# A helical minibinder against an HTH crp-type protein from Synechococcales

A proline in a loop of the target is the landmark of this site, with the second helix of the starting binder resting against its ring. The target is an HTH crp-type domain-containing protein from Synechococcales, possibly a single domain of it, and the binder is a three-helix miniprotein of 63 residues. Nothing here rests on binding measurements; every structure and effect is predicted.

Target sequence: MTTSRPPQALRLTLQPHDVLPDGLHWRIQDGYIRTASLDEDGESFILGLWGPGDWVTNAFSVLNPVEIQCLSTVVVEQGHPSEAEILAFLHHQIRNTEELFEINRIRGAESRLLKLLRWLGTRFGQVSSRGYRLSLRDMNLTHQSLAEICGLTRVTVTKTLNHFKRHGLLQKVSDTDLMVSLDSPTMAG

Starting binder: SLLERARLFGRHTGSESPRGVGLWLVVLRAEREWARAIQSGASDEAVERAAEAYRRARERAYQ

The two are predicted to dock like this:
């Protein structure tokens, strides 16, 4: 009988704000990760958001650095994705980058933040008749995190979220969850 | 280079002084050692020690 080596899958549990080391490939088992780079002035810019089932890596990026940072508590496995899995990752990265770039080109803080919340809803939310239900607790998306993604100040995010609640665009549905209204024209002005 | 990356992280945290850049160099070296421990198939204990060293270095650099 031929003996085989056991699978050498390394599994890590990481805390919010922890960063994974460069050049390795990770499968997200639980939790949420952001990828981001720094410009010449040291200002962070987002490249993508990732959740359970995704492969994530910075091995293919032409940017340096690219940080793989945990938003929430995260469980990942280190591994070696198949060619099909690499292709899927690359497609997800292109979508992430292009959609976030498009969001960040929106003039007006309110329209930009609302589009971001709706985008998060389509990616990570539960669809209902009243909109997208998002668990910000599960994603650990603080007002500071949203500010960093949208290029706003934390104070501006807080003010804008309160404005959305007053006008029915956001609804708190539990201690941890928000209902984000369905996509609508941003030209109502 | 590693130094250029450390300076960039220093700008990010507002700590571009020699001390701040030095702290980021420690972070980057610890990251490399953590990656090497994983790639070489080191014991779970050795991997965890490297991860903890990285985490502590990063916390100090962000002060």

Binder helix 1 lies over target Leu38 and Pro65, helix 2 crosses the landmark, target Pro21, and helix 3 passes target Val19. Each step mutates the template, meaning the best binder so far.

## Helices 2 and 3 along the proline loop

The first step combines p.Trp34Ile and p.Tyr54Ile, and is predicted to be severely damaging. In the template, Trp34 on helix 2 covers target Leu20 and Pro21, while Tyr54 on helix 3 leans on target Val19. The mutant cannot be placed on the target with confidence. Isoleucine is hydrophobic but lacks a broad, flat face, which may matter at either position.

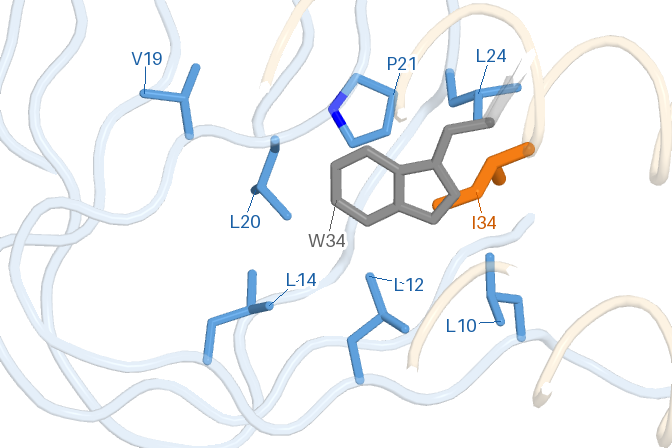
The p.Trp34Ile site, with the old side chain in gray, the new one in orange and target residues, including Leu20 and Pro21, in blue. These views use one predicted model apiece and draw its polar contacts as dashes; the text counts only contacts that most of the models share.

On its own, p.Tyr54Leu is predicted to destabilize the complex greatly. The ring that met target Val19 is gone, and no reliable binding mode emerges. Hydrophobicity alone seems insufficient here.

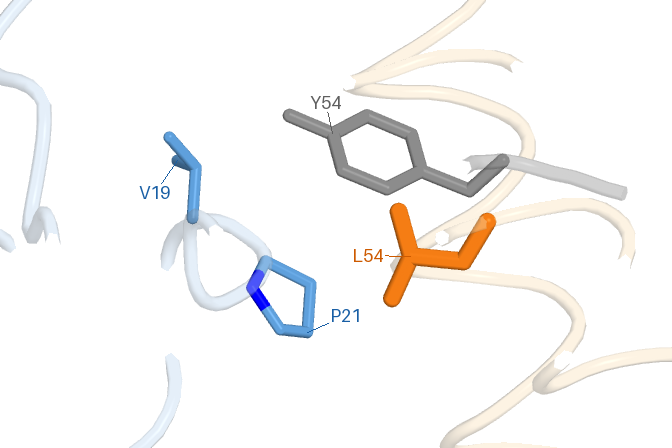
The p.Tyr54Leu variant laid onto the template's pose, beside target Val19 and Pro21.

Next comes p.Ala51Lys, which is predicted to be advantageous. The alanine, on helix 3, has no steady contact, whereas lysine reaches a target strand and hydrogen-bonds to the backbone of its Thr13. A long side chain ending in a donor plausibly extends the interface. This mutant becomes the template.

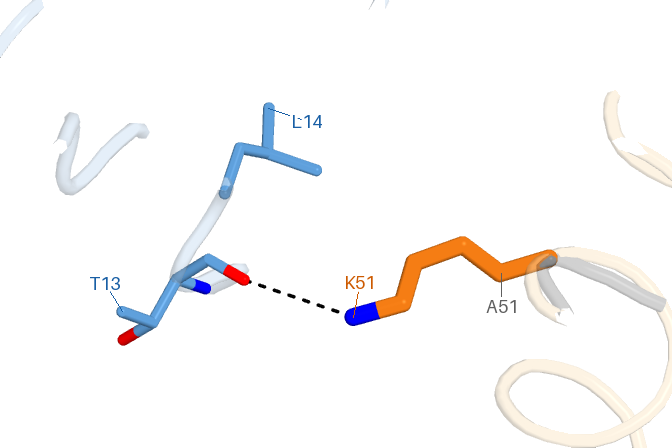
The p.Ala51Lys site with target Thr13 and Leu14.

## Helix 1 and the polar edges

Together, p.Leu2Met and p.Arg5Lys are predicted to be helpful, and both are carried forward. Neither residue at binder position 2 touches the target steadily. At position 5, lysine keeps the salt bridge to target Asp22 and exchanges arginine's hydrogen bond and packing with target Asn64 for contact with target Pro65. These contacts do not clearly explain the gain, and neither mutation can claim it alone.

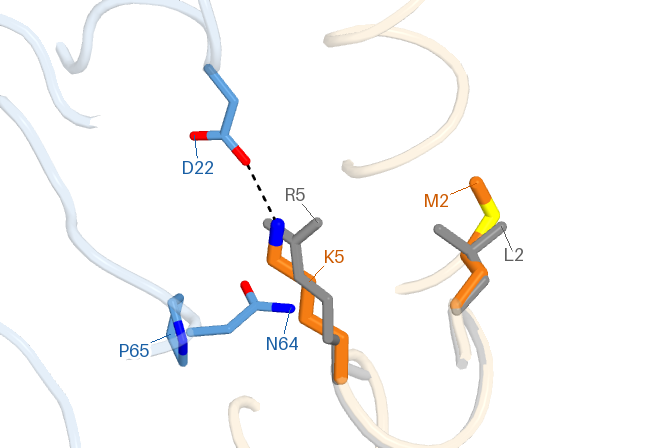
Mutations p.Arg5Lys and p.Leu2Met, with target Asp22, Asn64 and Pro65.

The pair p.His12Arg and p.Trp34Leu is predicted to be very harmful. Binder His12 normally sits against target Leu38 and Gly42, hydrogen-bonding to the glycine backbone, and binder Trp34 now spans target Leu14, Leu20 and Pro21. The mutant has no trustworthy placement. Arginine may be too long for that backbone contact, or leucine a poor substitute for the ring.

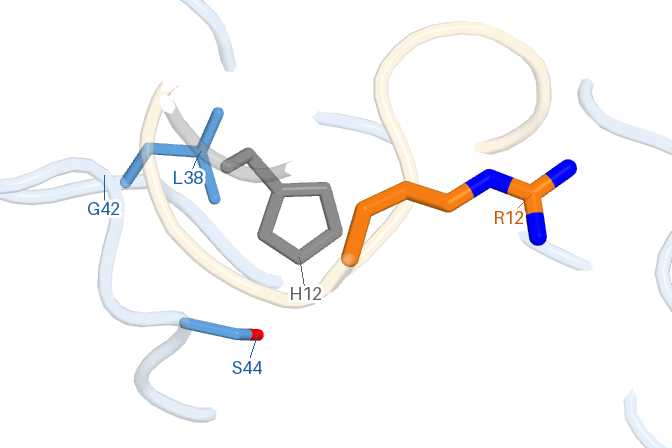
The p.His12Arg mutation superposed on the template's pose, near target Leu38, Gly42 and Ser44.

Introducing p.Arg11Ile with p.Arg55Ala is predicted to destabilize the complex sharply. In the template, Arg11 hydrogen-bonds to the backbone of target Glu40 and lies along target Asp41, while Arg55 on helix 3 forms a salt bridge with target Asp18. Neither replacement offers a charge or a side-chain donor to these acidic loops, a possible reason why the docking becomes uncertain.

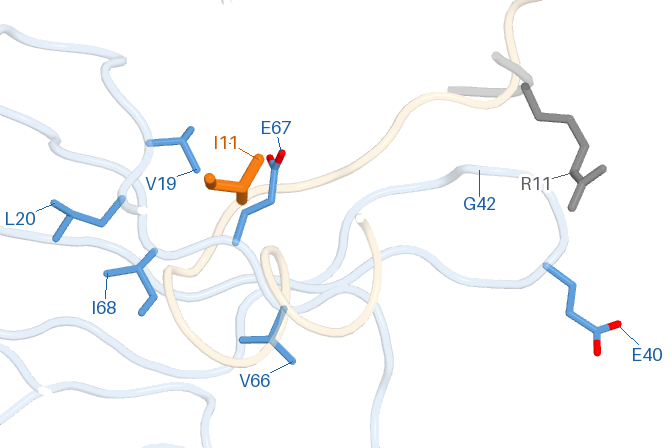
The p.Arg11Ile mutation laid onto the template's pose, with target residues including Glu40, Gly42 and Glu67.

With p.Asp44His and p.Tyr54Arg, the next step is predicted to be damaging. Binder Asp44 only grazes target Leu10, and histidine makes no lasting contact. Arginine at position 54 still meets target Val19, but the neighbouring bridge from binder Arg55 to target Asp18 disappears. Crowding positive charges on helix 3 could be responsible, though the mutations are not separated.

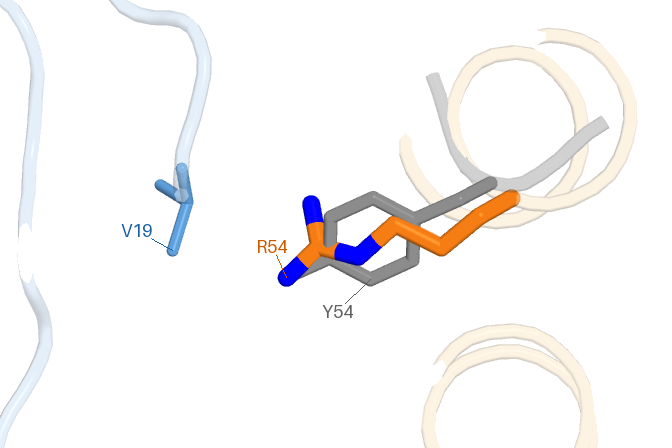
The p.Tyr54Arg site beside target Val19.

Combining p.Leu8Tyr and p.Arg55Met is predicted to be highly damaging. Tyrosine retains leucine's contacts with target Leu38, Glu40 and Pro65 and adds target Asp39. Methionine still touches target Asp18 but cannot pair with its charge. The lost bridge or the extra bulk on helix 1 could be the cost; touching more of the target guarantees nothing.

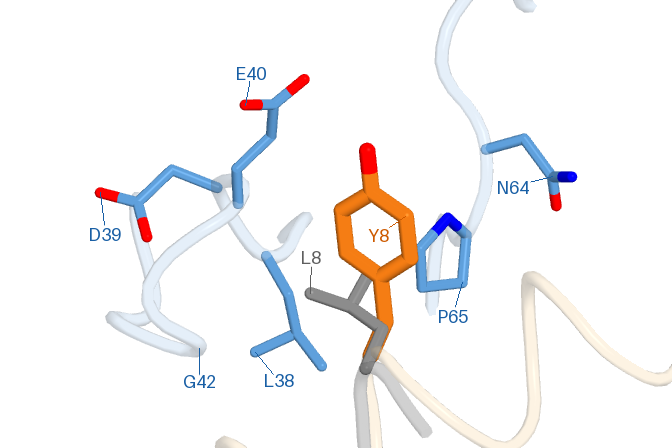
The p.Leu8Tyr site among target residues including Leu38, Asp39, Glu40 and Pro65.

## The proline loop and its flanking strands

The single mutation p.Ala35Leu is predicted to be very harmful. The alanine's methyl group, on helix 2, rests directly on target Pro21, and the leucine variant finds no convincing arrangement. Space here is probably too limited for so long a side chain.

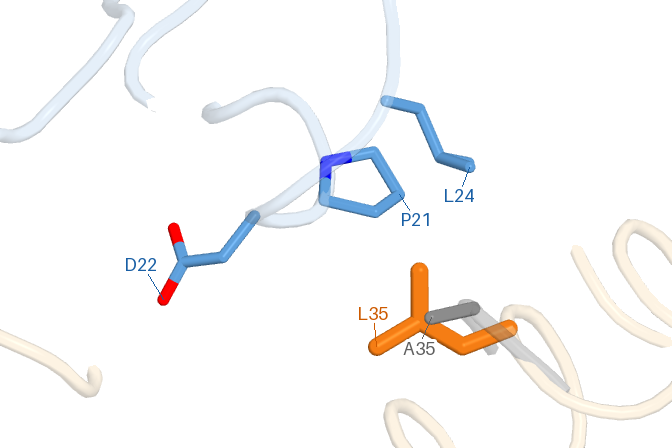
The p.Ala35Leu site with target Pro21, Asp22 and Leu24.

On helix 3, p.Lys51Leu and p.Arg58Asp are predicted to destabilize the complex strongly. Leucine keeps the contact that lysine makes with target Leu14 but loses the hydrogen bond to target Thr13. Binder Arg58 lies against target Val19 and pairs with target Glu67; aspartate does neither, and brings the same charge as that glutamate. Either loss may contribute.

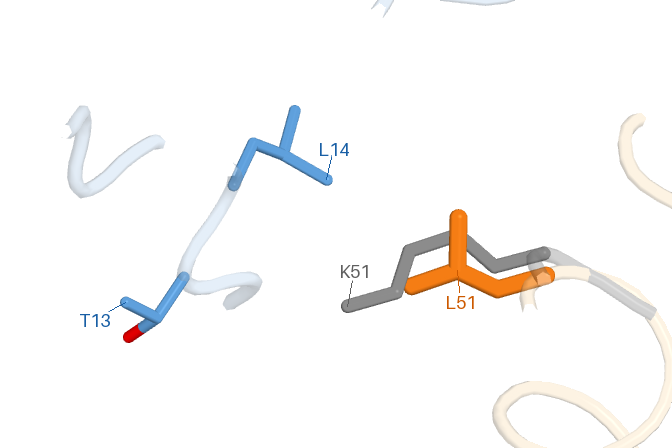
The p.Lys51Leu site next to target Thr13 and Leu14.

The step joining p.Arg11Tyr to p.Ile38Tyr is predicted to be severely damaging. Binder Ile38 nestles among target Leu10, Leu24, Trp26 and Gln78, a largely hydrophobic patch where tyrosine may be too bulky. Arginine's hydrogen bond to target Glu40 is also at stake, and the mutant model is too uncertain to show new contacts.

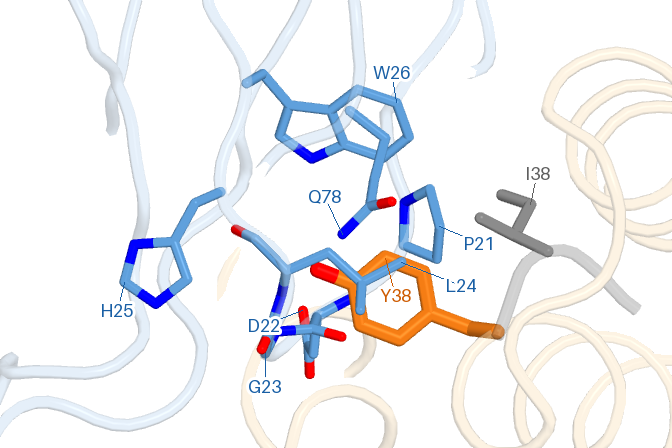
The p.Ile38Tyr mutation overlaid on the template's pose, with target residues including Leu24, Trp26 and Gln78.

Pairing p.Arg11Tyr with p.Ile38Val is predicted to be very harmful as well, again with no dependable placement. Valine might underfill the patch around target Leu24 and Trp26. However, both steps share the tyrosine at binder position 11, so neither proves that position 38 needs isoleucine.

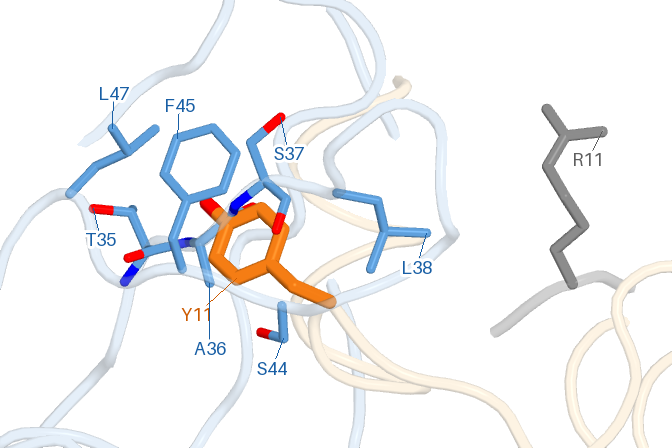
The p.Arg11Tyr mutation laid onto the template's pose, with target residues including Ser37, Leu38 and Ser44.

Taken alone, p.Glu31Met is predicted to destabilize the complex greatly. Binder Glu31 lies close to the like charge of target Asp22, yet it also hydrogen-bonds to that residue's backbone and touches target Pro21. Methionine removes the carboxylate and leaves the binding mode unresolved. The hydrogen bond apparently outweighs any repulsion.

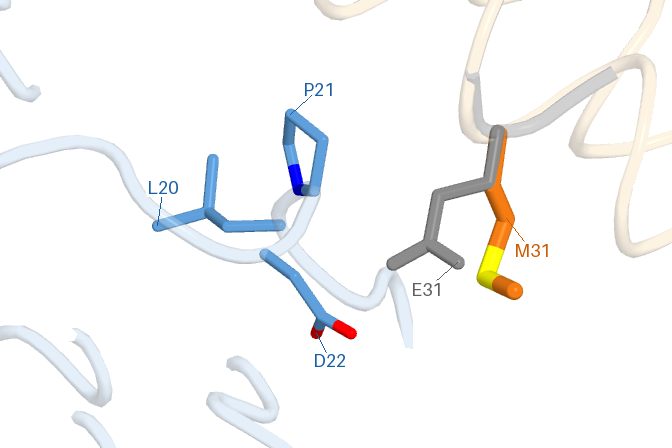
The p.Glu31Met variant superposed on the template's pose, beside target Leu20, Pro21 and Asp22.

The combination of p.Lys5Arg and p.Ala35Val is predicted to be tolerated, with essentially no change, so the template stays. Arginine keeps the bridge to target Asp22 and shifts from target Pro65 back to Asn64. Valine touches target Leu24 as well as Pro21, and binder Val47 gains contact with target Leu10. Position 35 thus seems to have room for a modest enlargement, although opposing effects could be cancelling.

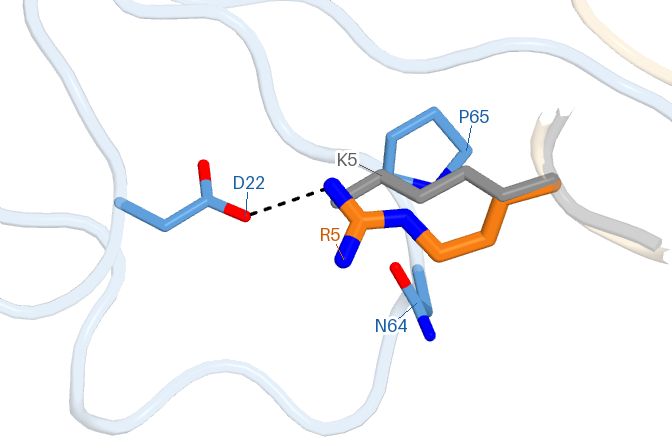
The p.Lys5Arg site with target Asp22, Asn64 and Pro65.

## The surface around target Leu38

Back on helix 1, p.Phe9Asp is predicted to be highly damaging. The phenylalanine covers target Leu38, Pro65 and Glu67, and the mutant cannot be docked reliably. Aspartate would strip away that nonpolar cover and put a negative charge near the glutamate, a likely double penalty.

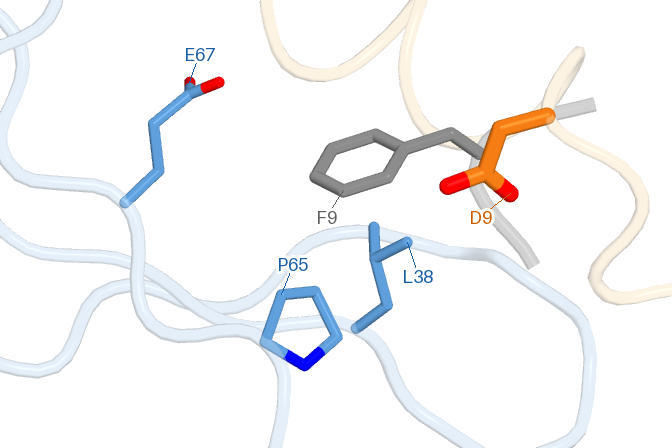
The p.Phe9Asp site with target Leu38, Pro65 and Glu67.

Making p.His12Tyr alongside p.Arg55Asn is predicted to be very harmful. Tyrosine stays against target Leu38 and Gly42 and reaches target Ser44, but histidine's backbone hydrogen bond is lost. Asparagine merely brushes target Asp18, where arginine formed a salt bridge. The added packing evidently does not compensate, though the blame cannot be divided.

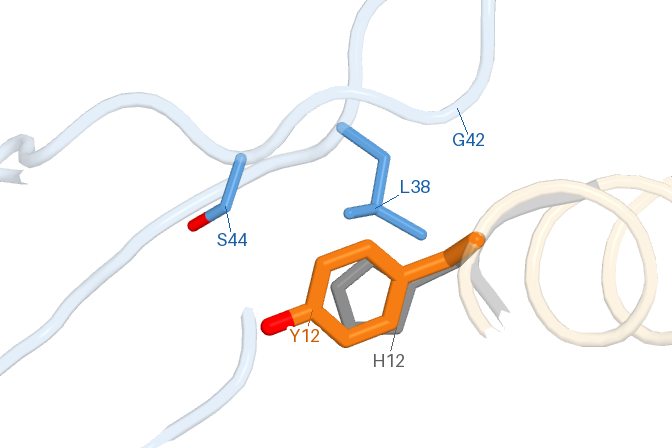
The p.His12Tyr site facing target Leu38, Gly42 and Ser44.

## The side chains over target Val19 and Pro21

Jointly, p.Trp34Phe and p.Tyr54Phe are predicted to stabilize the complex, and both enter the template. Binder Phe34 keeps target Pro21 and meets target Leu12 in place of Leu14 and Leu20. Binder Phe54 remains on target Val19, and binder Arg58 gains a hydrogen bond to the backbone of target His17. Trimmer rings may let the helices settle better while preserving flat packing faces, but the credit belongs to the pair.

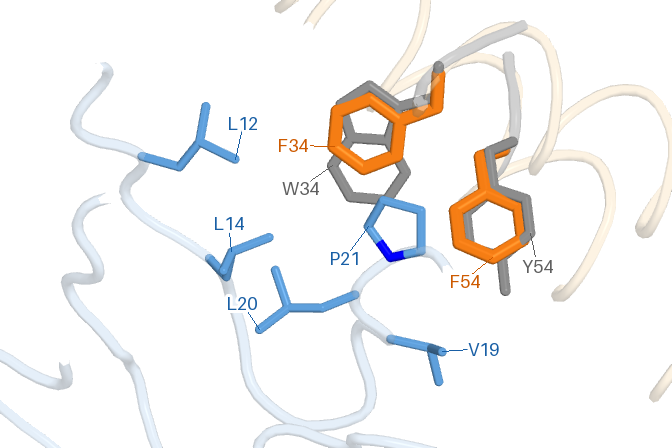
Mutations p.Trp34Phe and p.Tyr54Phe, with target Leu12, Leu14, Val19, Leu20 and Pro21.

From that template, p.Phe34Val is predicted to be severely damaging. Valine is probably too short to span target Leu12 and Pro21 as phenylalanine does, and no credible complex results. This isolated change supports the need for a ring that the paired isoleucine and leucine mutations only suggested.

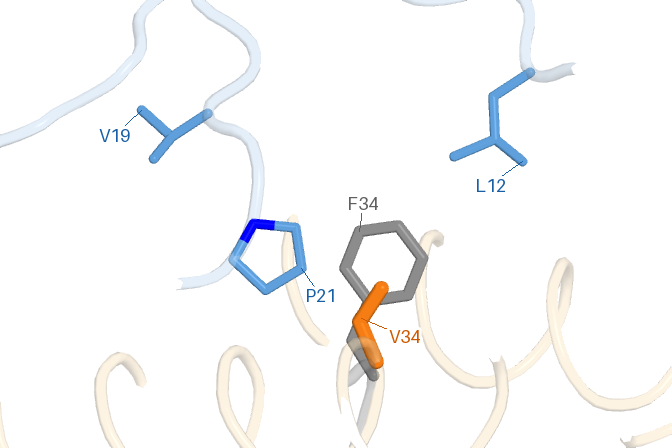
The p.Phe34Val variant laid onto the template's pose, with target Leu12, Val19 and Pro21.

## The whole interface

The best design carries p.Leu2Met, p.Arg5Lys, p.Trp34Phe, p.Ala51Lys and p.Tyr54Phe. This set is predicted to be strongly advantageous over the start, and the interface is modelled with confidence.

Final binder: SMLEKARLFGRHTGSESPRGVGLWLVVLRAEREFARAIQSGASDEAVERAKEAFRRARERAYQ

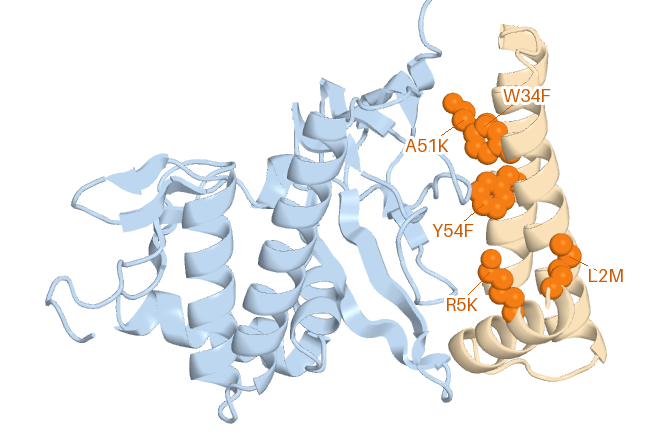
The final complex, with the target in pale blue, the binder in pale orange and side chains that differ from the start as orange spheres.

The predictions favor aromatic rings on the target's nonpolar surfaces: binder Phe9 over target Leu38 and Pro65, binder Phe34 on target Pro21, and binder Phe54 on target Val19. Beside them, position 35 suits a small side chain, alanine or perhaps valine. Binder Leu8 and Ile38 complete the packing, though neither is tested alone.

Around this core, they favor polar side chains that reach the target's backbone. The evidence is clearest for binder Glu31 and Lys51, and comes only from paired mutations for binder Arg11 and His12. Basic residues at binder positions 5, 55 and 58 complement target Asp22, Asp18 and Glu67, respectively. The changes to avoid, by these predictions, are aliphatic replacements for the rings at 34 and 54, an acid at 9, leucine at 35, and giving up a backbone hydrogen bond or salt bridge for packing alone.